# Mutational analysis of a nanobody against a DUF4440 domain-containing protein

A helical tryptophan near the amino terminus was the most distinctive residue of the site studied here, on a DUF4440 domain-containing protein from Pseudomonadota. The binder was a nanobody (VHH), and a script chose each mutation and applied it to the running best. All structures and outcomes came from a structure prediction model rather than from measurement, and real binding may differ.

Target sequence: MNARFVNSWTTGWRRVDLATVLDLIADDAIFMVAGRPPFDKAAFAAASRDANAGGGPAPTIDGRYRIDELRVLGDWAYMRNFLEIEATPPGGETIRRSGHTLTIFRKADGRWRLVRDANLVTLAH

Starting nanobody: QVQLVETGGGLVQPGGSLRLSCAASGFNFEWYLAGWARQVPGKGLEWVSYIDYDGTTKYQDSVKGRFTISRDNAKSTVYLQMNSLKPEDTAVYYCATLGEDGFGPYYSMSWGQGTQVTVSS

Predicted starting complex, target first:
Amino acid sequence: MNARFVNSWTTGWRRVDLATVLDLIADDAIFMVAGRPPFDKAAFAAASRDANAGGGPAPTIDGRYRIDELRVLGDWAYMRNFLEIEATPPGGETIRRSGHTLTIFRKADGRWRLVRDANLVTLAH
Amino acid sequence: QVQLVETGGGLVQPGGSLRLSCAASGFNFEWYLAGWARQVPGKGLEWVSYIDYDGTTKYQDSVKGRFTISRDNAKSTVYLQMNSLKPEDTAVYYCATLGEDGFGPYYSMSWGQGTQVTVSS
Repeated sequence: MNARFVNSWTTGWRRVDLATVLDLIADDAIFMVAGRPPFDKAAFAAASRDANAGGGPAPTIDGRYRIDELRVLGDWAYMRNFLEIEATPPGGETIRRSGHTLTIFRKADGRWRLVRDANLVTLAH
Repeated sequence: QVQLVETGGGLVQPGGSLRLSCAASGFNFEWYLAGWARQVPGKGLEWVSYIDYDGTTKYQDSVKGRFTISRDNAKSTVYLQMNSLKPEDTAVYYCATLGEDGFGPYYSMSWGQGTQVTVSS
């Protein structure tokens, strides 16, 4: 796995092209988000489609990643990040969330895909 | 279909109290930060208070000590107890939820239709 793949993967979500993001996720992927049960790729895809479905004004979302560790072990890799998220409701003050993430990738058929993601992002402070 | 429905608004004299409720349906409310924003006449929308999935709370400085946010996850409901109300608290109060839906910056945000609070001077 090379640095361009990792950088493309970590910046791809900002482009709103869900089909491209889903192609970077393995069919057996599991997501873990603080405060909720683990969920699969289908649930991630459904939630991502619904992200803009609310009845009111949408917030501005800005995110920053710091890659703290990346290790490639044959056809497996893991990446440890610190993620900072700022959500700004229209006319409102920014809500800040931050925390560490751990992502595991697997190479299959010449392609790297996310297989496990742990997201420890919570309300800052 | 995701719904947030506010109730409990009304007309109250200065120094009075109201309790707002927001009932959620169509999603797993317990996973999300929930809170209240208000639209003050002639001003923009501002956050009032929020409560995260783990019970952690935050309040705008102007309401600290007067307002208390709480949640009942079994009823998918967030509450705002408003005491010592002032004319400056007059606004439309909106319920909102916010949270991550997976890896990275994937977020859901939902809003209610609002409930009017009027504090007469």

Numbering runs sequentially along each chain and follows no antibody scheme.

## Design 1: P105M

Predicted binding strength for the P105M variant was higher than for the starting nanobody. Both proline and methionine at this CDR3 position lay against target W13, but elsewhere binder E100 gained a salt bridge to target R36, and binder D52 a hydrogen bond to the backbone of target L123. Removing the rigid proline may have let the loop settle differently. The mutation was carried forward.

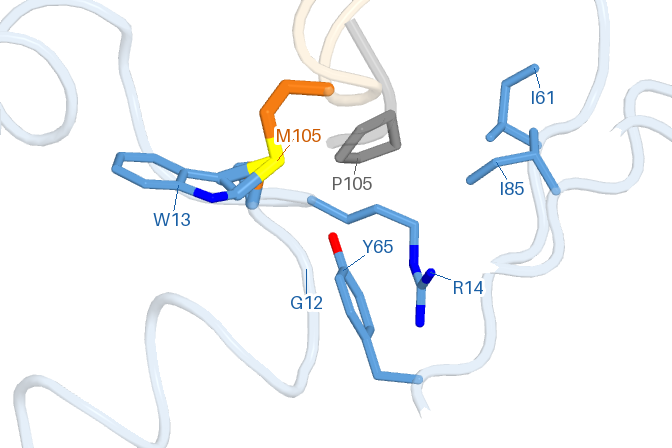
P105M near target W13, R14 and I61, with the old side chain gray, the new one orange and target residues blue. Only one of the repeated predictions is pictured each time, with dashes for its possible hydrogen bonds; the text counts only contacts that most of the models share.

## Design 2: D52N

The model suggested that D52N weakened binding. In CDR2, the aspartate had formed a salt bridge with target R97 and hydrogen bonds to target T122 and the L123 backbone. The asparagine variant could not be placed reliably and was discarded. As the side chains are similar in shape, charge probably mattered in this background.

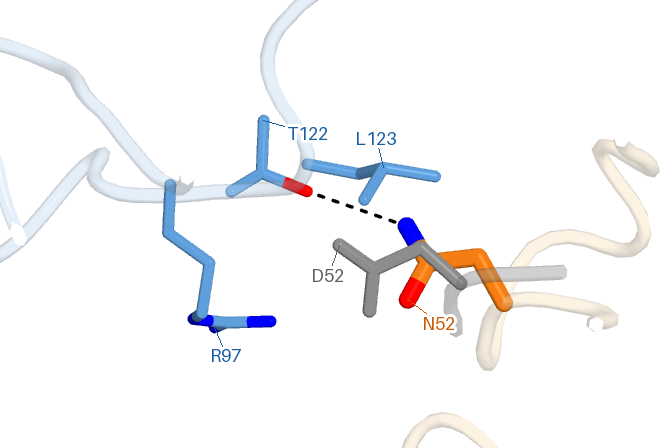
D52N beside target R97, T122 and L123.

## Design 3: S108D

Computed affinity after S108D was reduced, and serine was retained. This CDR3 residue had rested on target A51 and hydrogen-bonded to its backbone. The mutant complex was uncertain, but a larger, charged group may have been hard to accommodate so close to the target loop.

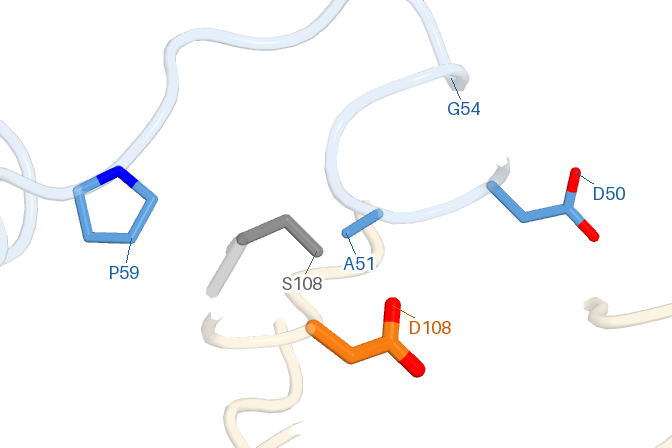
S108D near target D50, A51 and P59.

## Design 4: W31Y

Relative to the running best, W31Y greatly lowered predicted affinity and was rejected. The CDR1 tryptophan had lain against target R36, whereas tyrosine yielded no dependable binding geometry. A broad indole ring may have covered the arginine better than a phenol could.

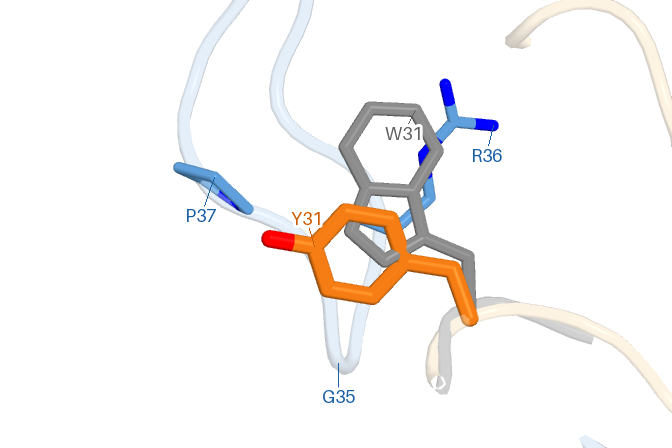
W31Y alongside target G35, R36 and P37.

## Design 5: T56S and M105F

Modelled binding strength with T56S and M105F seemed about level with the running best. In CDR2, serine only grazed target L123, on which threonine had rested. In CDR3, phenylalanine kept the contact with target W13 and reached V21. The effects may have been small or may have cancelled; neither mutation was kept.

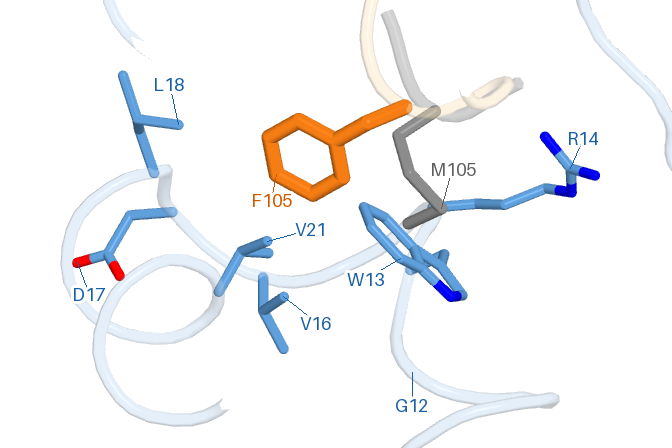
M105F among target W13, V16 and V21.

## Design 6: Y106W

The prediction was that Y106W left binding essentially unchanged. The CDR3 tyrosine had touched target L18, S48 and N52 and hydrogen-bonded to the V16 backbone. Tryptophan instead lay on a different patch, comprising target E86, A87, I95 and R97. This exchange apparently offered no net benefit and was not adopted.

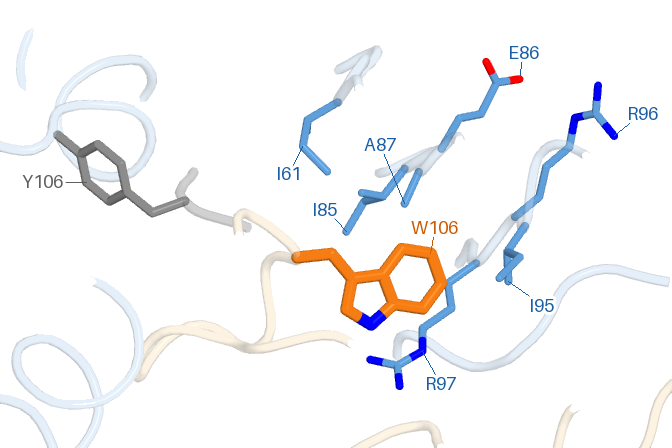
Y106W near target E86, A87, I95 and R97, with the old binder superimposed on the new pose.

## Design 7: D52G and D101E

Expected affinity after D52G and D101E was reduced, and both were dropped. Glycine removed the CDR2 carboxylate that had paired with target R97, while glutamate lengthened a CDR3 side chain that had sat against target F44 and S48. No trustworthy arrangement emerged, and the loss could not be assigned to either mutation alone.

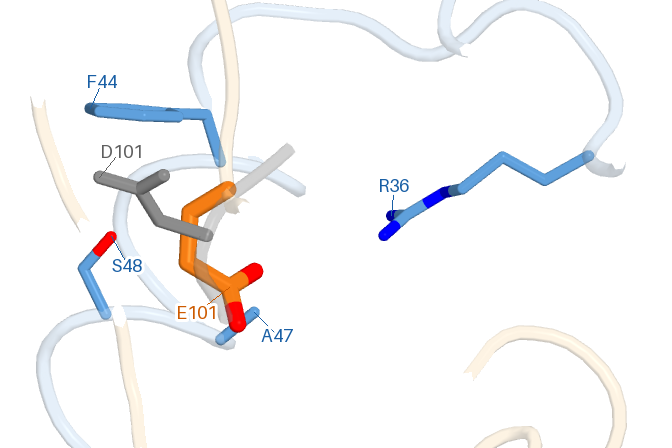
D101E near target R36, F44, A47 and S48.

## Design 8: D52T

Against the running best, D52T lowered computed affinity and was set aside. The nanobody's placement was again uncertain. Threonine can form hydrogen bonds but cannot replace the salt bridge to target R97, suggesting that a small neutral residue offered too little in exchange for the aspartate.

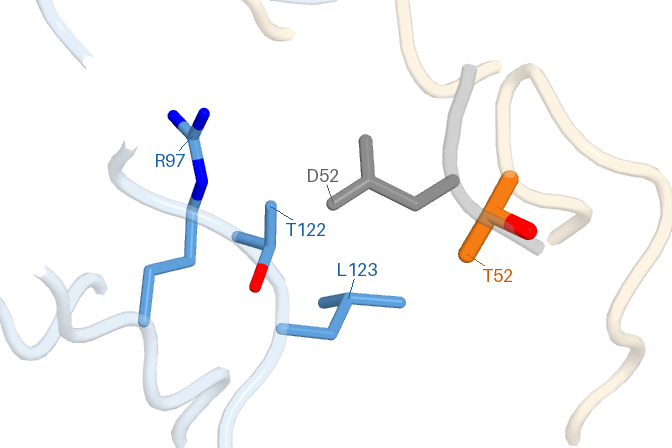
D52T beside target R97, T122 and L123.

## Design 9: L98W

Predicted binding strength for the L98W variant was lower than for the running best, so leucine stayed. At the base of CDR3, it had only skimmed target P59, A87 and R97. The tryptophan variant had no well-defined position on the target, and these sparse contacts did not explain the loss.

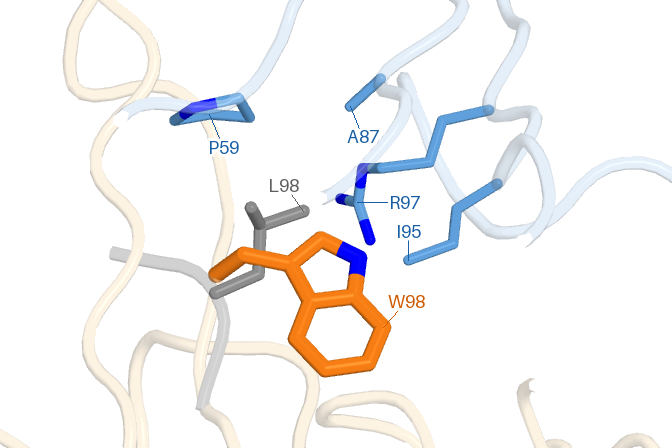
L98W near target P59, A87, I95 and R97.

## Design 10: F103L

The model indicated that F103L strengthened binding. The CDR3 phenylalanine had occupied a largely aromatic pocket formed by target W9, W13, F31, F44, L114 and D117. Leucine kept the packing against W9, F31, F44 and D117. Nearby, binder E100 switched its salt bridge from target R36 to R97 and gained hydrogen bonds to target R36 and N119. A smaller hydrophobic residue may have seated the loop more comfortably. This design became the running best.

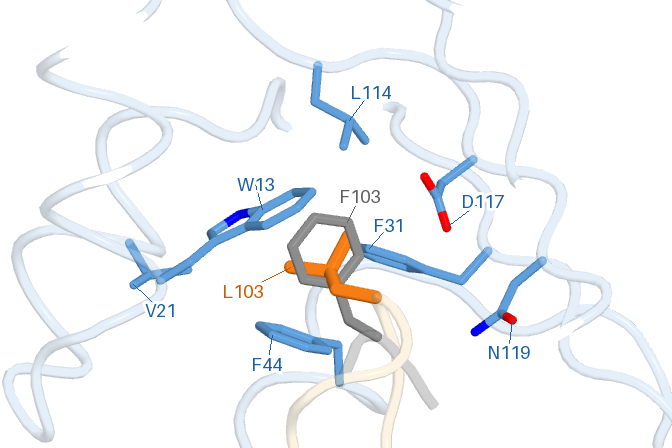
F103L among target W13, F31, F44 and D117.

## Design 11: L33K and S108G

Modelled affinity after L33K and S108G was sharply reduced, and neither was retained. Binder L33, in CDR1, had contacted target I95 and L123, while S108 in CDR3 had touched target A51. The mutant could not be positioned with confidence. A charge facing nonpolar residues and a more flexible CDR3 were both plausible causes.

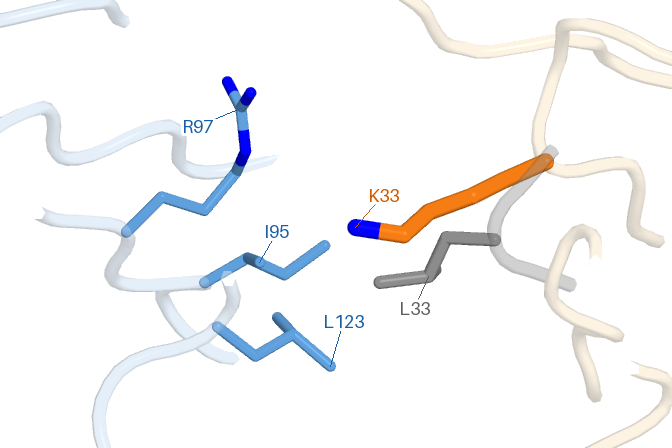
L33K beside target I95, R97 and L123.

## Design 12: L33A

With the running best as the baseline, L33A lowered predicted affinity. Alanine lost leucine's contacts with target I95 and L123 and scarcely reached R97, while binder Y50 also parted from target L123. This patch appeared to need a sizeable nonpolar partner, and leucine was kept.

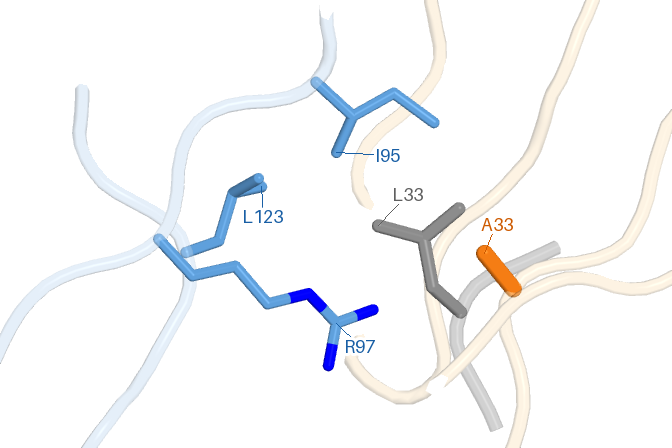
L33A beside target I95, R97 and L123.

## Design 13: D101N and Y106F

Computed binding strength with D101N and Y106F, both in CDR3, was higher than for the running best. Asparagine preserved aspartate's contact with target A47 and added a hydrogen bond to its backbone, which an amide can donate. Tyrosine had by now lain against target V21 and F44; phenylalanine also reached V16, D17, L18 and S48, perhaps because it had no hydroxyl to bury. Both mutations were carried forward, although their contributions could not be separated.

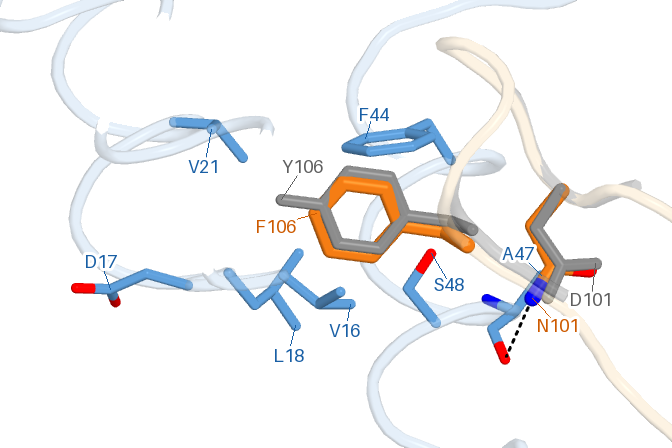
Y106F and D101N near target V16, L18, V21, F44 and A47.

## Design 14: Y107S

The prediction was that Y107S weakened binding severely, and it was rejected. The CDR3 tyrosine had spanned target strand residues I61, I85 and R97 and hydrogen-bonded to R97. Serine made only glancing contact with target A47, S48 and D50. Its hydroxyl apparently could not substitute without the reach and nonpolar surface of the ring.

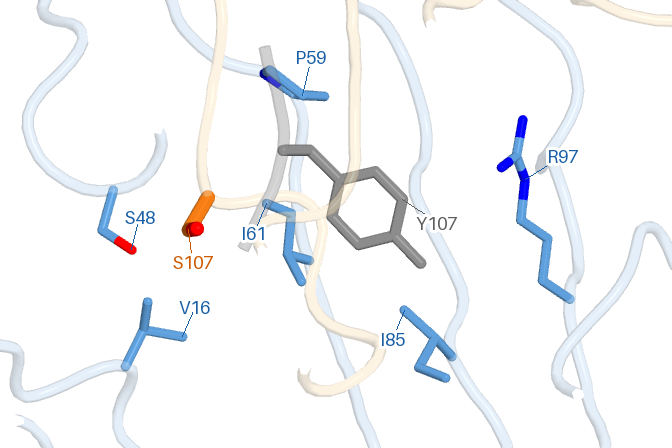
Y107S with target S48, I61, I85 and R97.

## Design 15: D52W

Expected affinity after D52W was improved. In the running best, this CDR2 aspartate no longer paired with target R97 and only brushed T122 and L123. Tryptophan lay against target I95 and L123. In addition, binder W47 gained a backbone hydrogen bond with target G91, and binder K58 a salt bridge with target E93.

Unlike the earlier small replacements, tryptophan supplied a broad hydrophobic surface, and it had no salt bridge to lose. Either difference might explain the contrast. The mutation was kept.

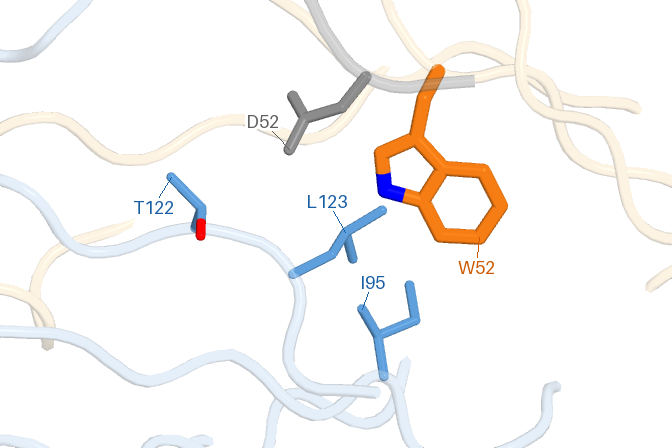
D52W beside target I95, T122 and L123.

## Design 16: L103W

Compared with the running best, L103W greatly lowered modelled affinity and was discarded. Tryptophan reached target M79 and L83 and hydrogen-bonded to D117, but lost leucine's contacts with target F31 and F44 and its backbone hydrogen bond to target W13. Together with the result for phenylalanine, this suggested that the pocket suited a compact side chain better than a bulky ring.

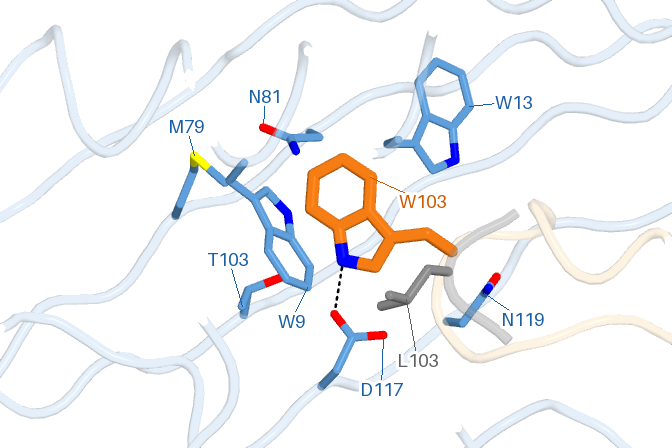
L103W among target W9, W13, M79 and D117.

## The final design

The best design overall combined D52W, D101N, F103L, P105M and Y106F. It was predicted to bind far better than the starting nanobody, through a confidently modelled interface.

Final sequence: QVQLVETGGGLVQPGGSLRLSCAASGFNFEWYLAGWARQVPGKGLEWVSYIWYDGTTKYQDSVKGRFTISRDNAKSTVYLQMNSLKPEDTAVYYCATLGENGLGMFYSMSWGQGTQVTVSS

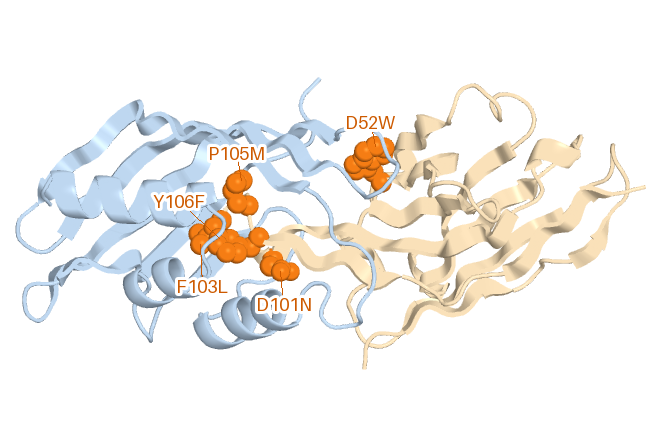
The whole final complex, with the target pale blue, the binder pale orange and side chains that differ from the start as orange spheres.

## What the predictions favored

CDR3 carried most of the interface. The predictions favored leucine at binder position 103 for the aromatic pocket, methionine rather than proline at 105 beside target W13, and tyrosine at 107 across target I61, I85 and R97. N101 and F106 were favored as a pair, while binder E100 provided polar links to target R97 and N119.

Outside CDR3, the model preferred tryptophan at 31 against target R36, and hydrophobic L33 and W52 against target I95 and L123. Framework residues W47 and W111 rested on the target's proline-rich loops.

The predictions argued against shrinking binder positions 31, 33 or 107, placing tryptophan at 98 or 103, or introducing aspartate at 108. They also disfavored small neutral residues at 52, at least while the aspartate there was paired with target R97.